# Side-chain replacements in a minibinder against FlgN

The target was the flagellar protein FlgN from Alphaproteobacteria, possibly a single domain of it. Its site was a largely helical surface mixing hydrophobic and polar side chains. All structures and binding effects described here were computed, not measured.

Target sequence: MNATIRAHNLIELMEDLVVVLEKENALLETPQAAELSPVVEEKQALFKHYNDHVEAISQDPGFAVALSDDLRTQLQTLAETFEALMTINRRKLEILTKSSQHVVNRIIEAAKQAAGDIPGYGRQGAISNGRAAAPIAMNREI

Starting binder, 73 residues: SSLSPKEILELVGGNDDSSLKALQKAFDDIDDDDDDDLKELLKAALKILQLKQSRIEFKSPSSFFSSSSSSSR

The two are predicted to dock like this:
Amino acid sequence: MNATIRAHNLIELMEDLVVVLEKENALLETPQAAELSPVVEEKQALFKHYNDHVEAISQDPGFAVALSDDLRTQLQTLAETFEALMTINRRKLEILTKSSQHVVNRIIEAAKQAAGDIPGYGRQGAISNGRAAAPIAMNREI
Amino acid sequence: SSLSPKEILELVGGNDDSSLKALQKAFDDIDDDDDDDLKELLKAALKILQLKQSRIEFKSPSSFFSSSSSSSR
Repeated sequence: MNATIRAHNLIELMEDLVVVLEKENALLETPQAAELSPVVEEKQALFKHYNDHVEAISQDPGFAVALSDDLRTQLQTLAETFEALMTINRRKLEILTKSSQHVVNRIIEAAKQAAGDIPGYGRQGAISNGRAAAPIAMNREI
Repeated sequence: SSLSPKEILELVGGNDDSSLKALQKAFDDIDDDDDDDLKELLKAALKILQLKQSRIEFKSPSSFFSSSSSSSR
């Protein structure tokens, strides 16, 4: 395939990836599973096509030499934008995954304690004069 | 019928599409007066797998540009 054609196809895909990454990064500020699902599916589909083009380019030793200066500059500028958005995206995903894992672990620990037993009556309620016994109870209400 | 906390943790550790589908089905099957802790746990577990599935490995495009030109030699 002609290097100019590969470059234009890659530019189009990367522009679409920039749009979907901006959308995902905004949704990750207040993440809700129903809103994220279609964006993640679009991201995965676009990245599959991107990876196919990148693989084809890696098998074409003349690609970088054949690029015009204008297309090289355009791809470089777009690549910088894409990589900056991916850096933000990976950090947000990592932080949110760890935070959500802590939430799961706290819910499970609270459920184990509630199901455990009442080994002396005042175990948890020694200071239970006004607050829900666990933060999970507050979160359920909300 | 309903997943235990241990089963939910095992699905989160599975980190694949079948685990996500199983959690999604369990969450969609919640209704009525199901336990609020179970609802919150399934919601958080679904979020974890969805976030993990959005972490994509890719090759940086900058590696294809022989940026340089070797003029630095």

Each step was built on and compared with the template, the best design up to that point.

## Step 1. G13D/K59P

With G13D/K59P, predicted binding was stronger, and the pair entered the template. Binder position 13, in helix 1, had no consistent target contact before or after. In the loop before helix 4, Pro59 kept lysine's backbone hydrogen bond to target Tyr50 and its packing on Val54, and added packing on Tyr50. Proline may have stiffened the loop, although neither replacement was tested alone.

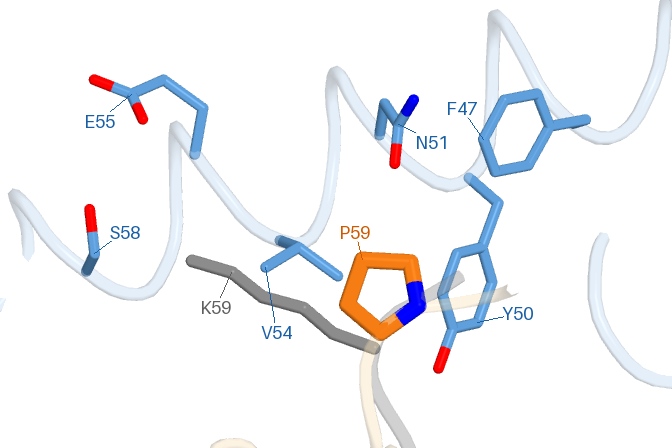
K59P near target Tyr50 and Val54, with the old side chain gray, the new one orange and target residues blue. Each close-up shows one of several predicted models, with close polar atoms joined by dashes; a bond that most other predictions lack is treated as absent in the text.

## Step 2. L51F/F58Y

L51F/F58Y was predicted to strengthen binding and was carried forward. In binder helix 3, Phe51 retained target Leu93 and Leu96, lost Thr97 and reached Leu28 and Pro31, hydrophobic partners suited to a larger ring. In the loop, Tyr58 stayed against target Phe47, Tyr50, Phe82 and Met86, gave up Leu17 and Lys43, and added hydrogen bonds to Glu83 and Arg90. Either replacement could have contributed.

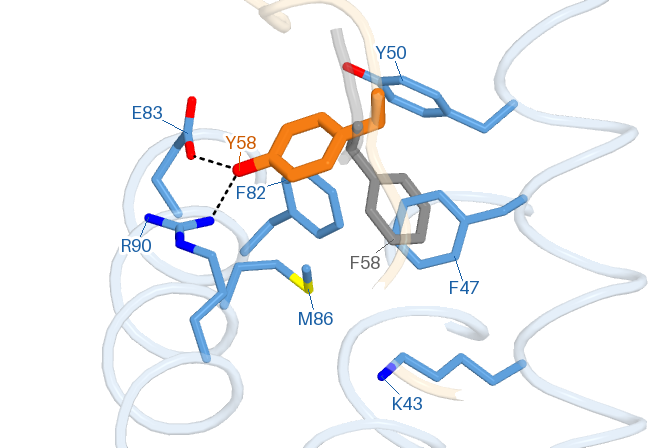
F58Y among target Phe47, Tyr50, Phe82, Glu83, Met86 and Arg90.

## Step 3. E40K/F65L

E40K/F65L left computed binding about level, so the template stood. Binder position 40, in helix 3, only grazed target Ile107 with either charge. In helix 4, Leu65 lost target Arg72 but kept Leu75 and Gln76, suggesting that the aromatic ring was dispensable.

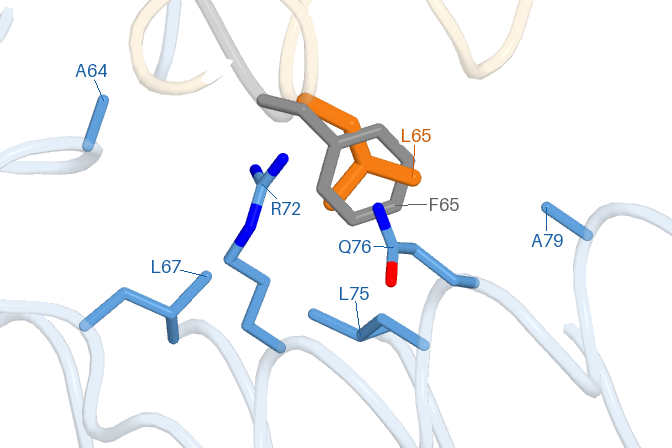
F65L beside target Arg72, Leu75 and Gln76.

## Step 4. P61R/F65S

Predicted binding was essentially unchanged by P61R/F65S, which was not adopted. In binder helix 4, Arg61 exchanged proline's packing on target Ala79, Phe82 and Glu83 for a backbone hydrogen bond to Glu83. Ser65 largely lost phenylalanine's contacts. Why so much lost packing cost nothing evident was unclear.

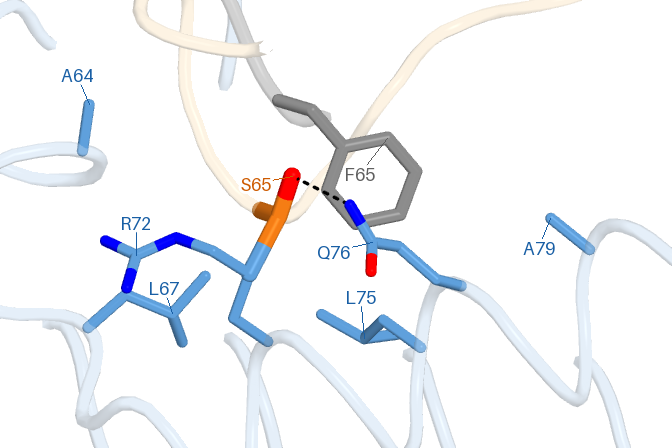
F65S near target Ala64, Arg72, Leu75 and Gln76.

## Step 5. L41Y/Q50K

The helix 3 pair L41Y/Q50K was predicted to weaken binding and was dropped. Binder Tyr41 added target Ile108 to leucine's partners, Val104 and Ile107. Lys50 lost glutamine's hydrogen bond to the target Ala33 backbone, instead bonding to Ser37 and lying against Leu36 and Val40. Placing a charge beside these hydrophobic residues may have been costly.

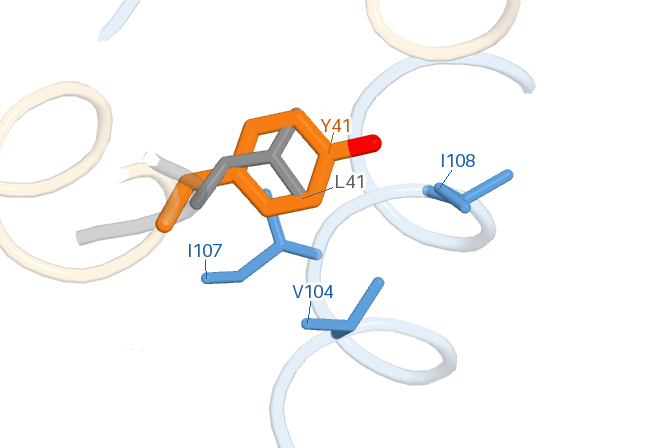
L41Y beside target Val104, Ile107 and Ile108.

## Step 6. S60E/F64L

S60E/F64L made little difference to the modelled interface, and the template remained. In the binder loop, Glu60 replaced a loosely contacting serine and brought a like charge near target Glu83. In helix 4, Leu64 kept target Ile57 and gained Val54 but lost Leu10, Met14 and Tyr50. Both apparent drawbacks were tolerated.

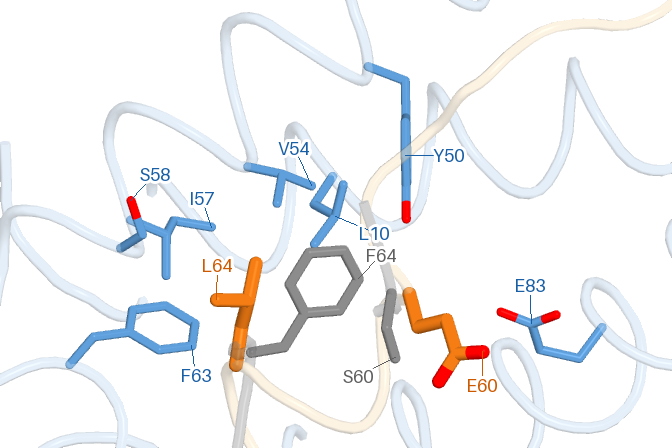
S60E/F64L with target Tyr50, Val54, Ile57 and Glu83.

## Step 7. S63V

Computed binding held steady with S63V, which was not retained. In binder helix 4, serine had only brushed target Val54 and Ile57, whereas valine rested on Val54 and Ser58. This added contact may have been too peripheral to matter.

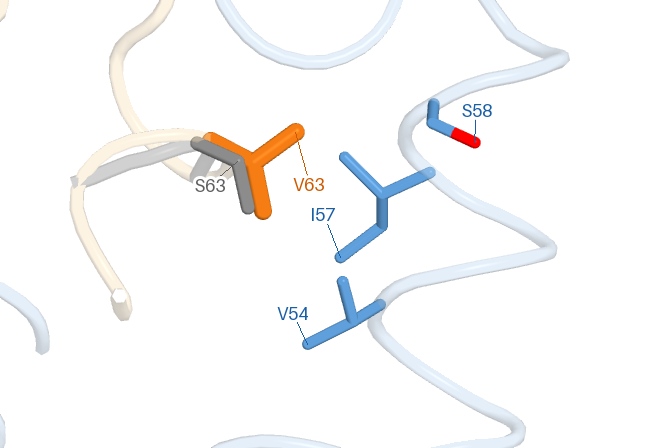
S63V near target Val54, Ile57 and Ser58.

## Step 8. L41F/A44L

With L41F/A44L, the modelled interface deteriorated, and the pair was discarded. In binder helix 3, Phe41 kept target Val104 but lost Ile107, while Leu44 extended alanine's contact with Val103 to Ser100 and Val104. Binder Ile48 also lost target Gln101. Enlarging side chains one turn apart may have crowded the facing helices.

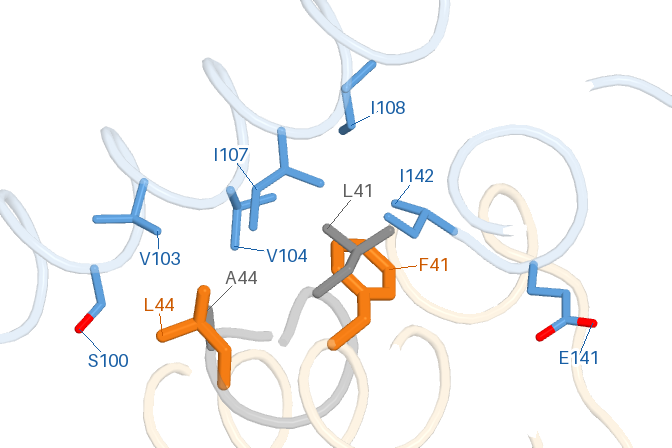
L41F/A44L against target Ser100, Val103, Val104 and Ile107.

## Step 9. Y58F

The reversion Y58F left predicted binding much the same, so tyrosine stayed. Binder Phe58 lost the hydrogen bonds to target Glu83 and Arg90, regained Leu17 and kept Phe47, Tyr50, Phe82 and Met86. The hydroxyl therefore seemed optional, pointing to L51F as the main source of the gain in step 2.

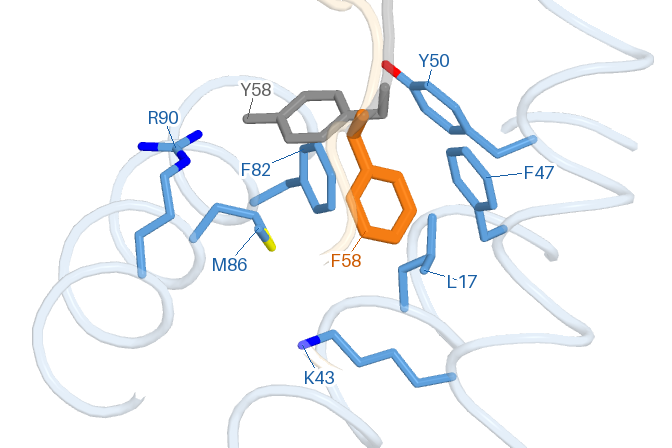
Y58F among target Leu17, Phe47, Tyr50, Phe82, Met86 and Arg90.

## Step 10. L41F/R55L

L41F/R55L was predicted to destabilize the complex and was set aside. This time, binder Phe41 kept target Val104 and Ile107 and added Ile108. In the loop, Leu55 kept arginine's contact with target Leu93 and also met Arg90 and Glu94, charged neighbours that may suit leucine poorly. The added contacts did not themselves explain the decline.

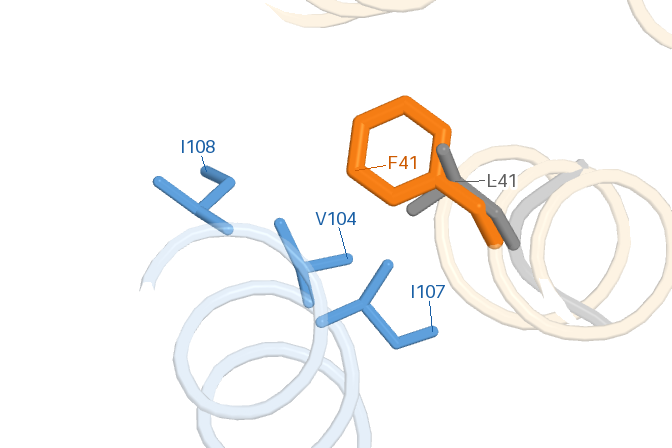
L41F beside target Val104, Ile107 and Ile108.

## Step 11. A45W/Q50Y

Computed binding went down with A45W/Q50Y, and the template was kept. In binder helix 3, Trp45 hardly reached target Val104, like alanine before it. Tyr50 of the binder packed on target Ala33 and hydrogen-bonded to Ser37. As in step 5, the bond to the Ala33 backbone was lost, a possible contributor.

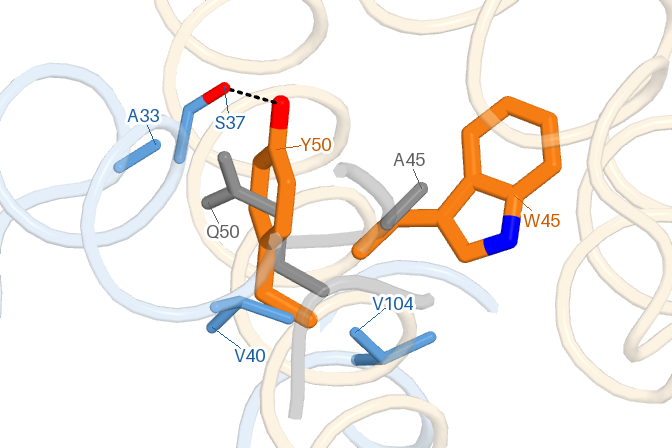
A45W/Q50Y with target Ala33, Ser37 and Val104.

## Step 12. Q53N/S63Y

Q53N/S63Y had no clear effect on predicted binding and was not adopted. In binder helix 3, Asn53 preserved glutamine's backbone hydrogen bond to target Gln44, and in helix 4, Tyr63 settled against target Val54. Binder Gln50 lost its bond to target Ala33, so that loss did not always bring a penalty.

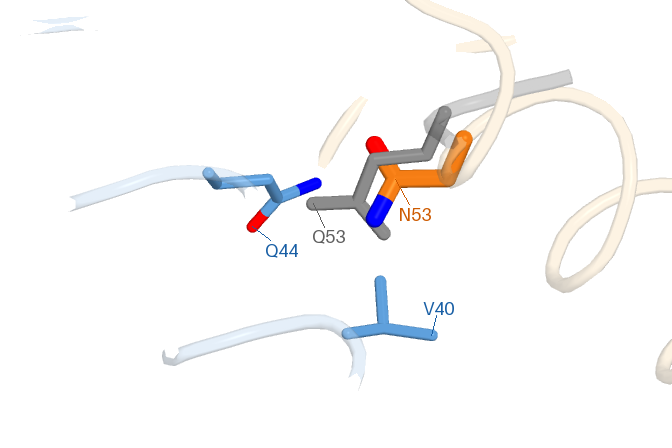
Q53N near target Val40 and Gln44.

## Step 13. L41M/L46Q

Predicted binding was weaker with L41M/L46Q, which was discarded. In binder helix 3, Met41 added target Ile108 to Val104 and Ile107, while polar Gln46 nearly lost leucine's contact with target Ala33. That loss may have mattered, though every pair replacing Leu41 had fared worse, even with a flexible side chain.

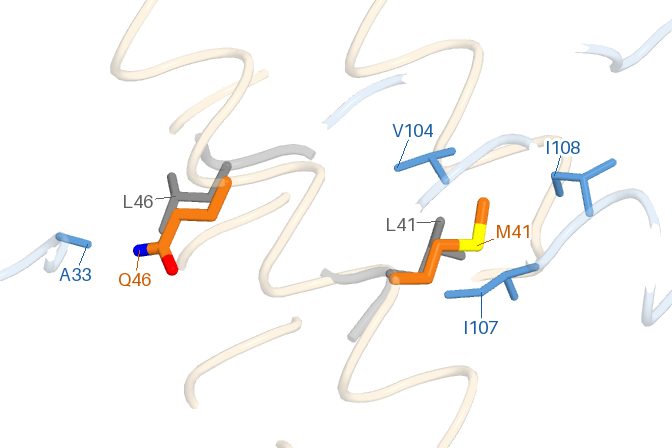
L41M/L46Q with target Ala33, Val104, Ile107 and Ile108.

## Step 14. E40D

The modelled interface was effectively unaltered by E40D, and glutamate stayed. Both acids at this helix 3 position of the binder only skimmed target Ile107. Together with step 3, this suggested little sensitivity to length or charge there.

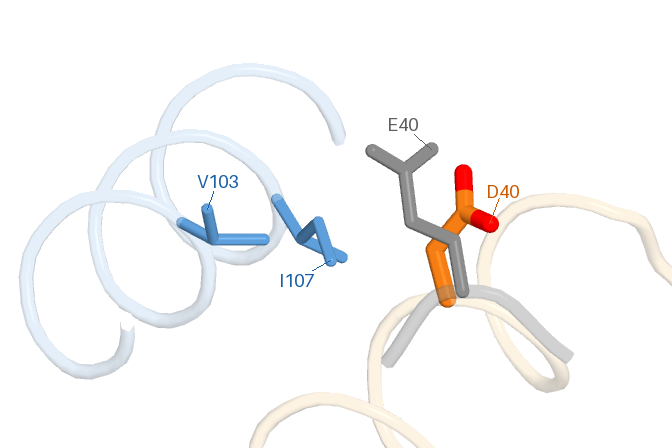
E40D near target Val103 and Ile107.

## Step 15. I48L

Computed binding went up with I48L, which joined the template. In binder helix 3, leucine kept isoleucine's contacts with target Ser100 and Gln101 and added Thr97 and Val104. Binder Phe51 also reached target Ser100, and binder Gln24 hydrogen-bonded to target Ser37, although binder Leu41 lost target Val104. Leucine branches farther from the backbone and favors helices, which may have seated helix 3 better.

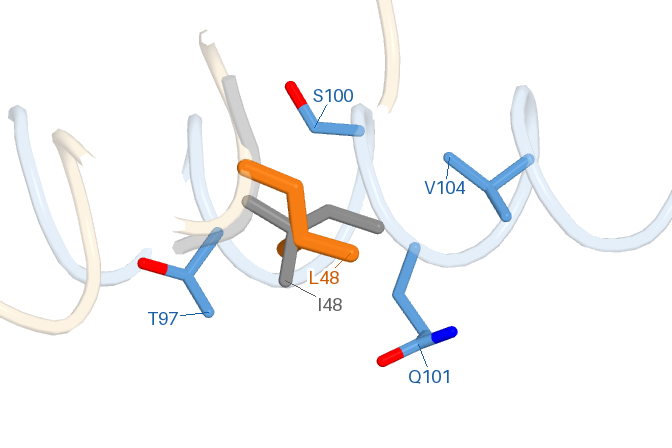
I48L against target Thr97, Ser100, Gln101 and Val104.

## Step 16. F64V

F64V left predicted binding about where it was and was not retained. In binder helix 4, valine kept target Ile57 and gained Phe63, but lost Leu10, Met14, Tyr50 and Val54. New hydrogen bonds from binder Gln53 and Glu57 to target Gln44 and Asn51, respectively, may have compensated.

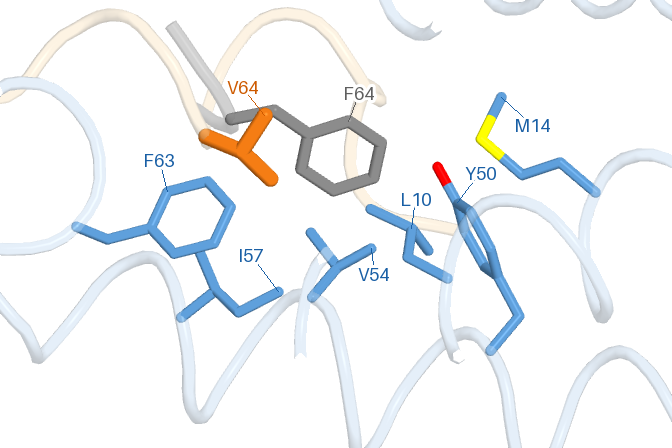
F64V near target Leu10, Met14, Tyr50, Val54, Ile57 and Phe63.

## Step 17. L48W/P61L

L48W/P61L was predicted to weaken binding, leaving the template in place. Binder Trp48 touched the same target residues as leucine, while Leu61 moved from target Ala79, Phe82 and Glu83 to Leu10, Met14, Tyr50 and Val54. Hydrogen bonds from binder Gln24 and Tyr58 were lost. Tryptophan's bulk or a shift of helix 4 could have been responsible.

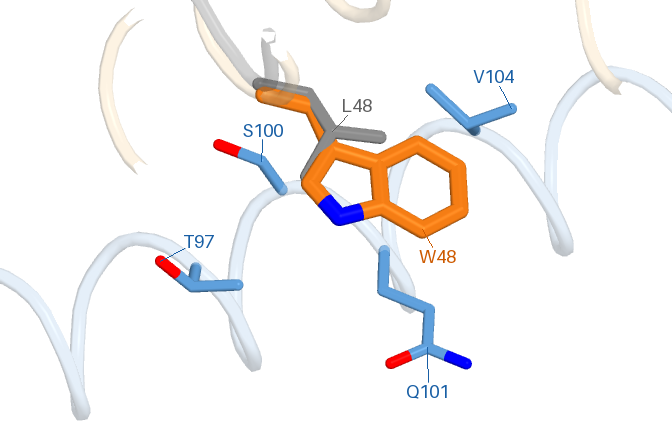
L48W against target Thr97, Ser100, Gln101 and Val104.

## The resulting design

The best design carried G13D/I48L/L51F/F58Y/K59P. Its predicted binding was far stronger than at the start, and its interface was modelled with confidence.

Final binder: SSLSPKEILELVDGNDDSSLKALQKAFDDIDDDDDDDLKELLKAALKLLQFKQSRIEYPSPSSFFSSSSSSSR

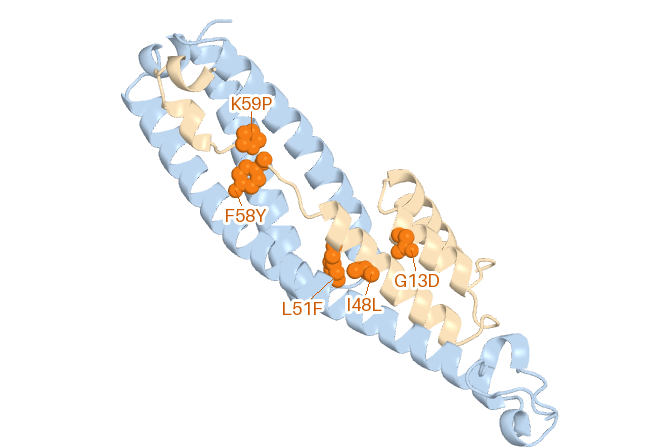
The final complex, with the target pale blue, the binder pale orange and side chains differing from the start as orange spheres.

## What the target wants from a binder

The predictions favored hydrophobic side chains of fitting shape along binder helix 3: leucine at 48 against target Thr97, Ser100, Gln101 and Val104, and phenylalanine at 51 among target Leu28, Pro31, Leu93 and Leu96. In the loop, they favored either aromatic tested at 58, against target Phe47, Tyr50, Phe82 and Met86, and probably proline at 59. Binder Ser54, hydrogen-bonded to target Glu24 and Lys43, and binder Ile56, against target Phe47, also formed part of the interface but were never varied. Binder positions 40 and 63 to 65 tolerated the replacements tried.

The predictions argued against replacing binder Leu41 or Gln50, adding bulk at 44, 45 or 48, making 46 polar, and placing leucine at 55 or 61. These cautions all came from paired replacements, so individual blame remained uncertain.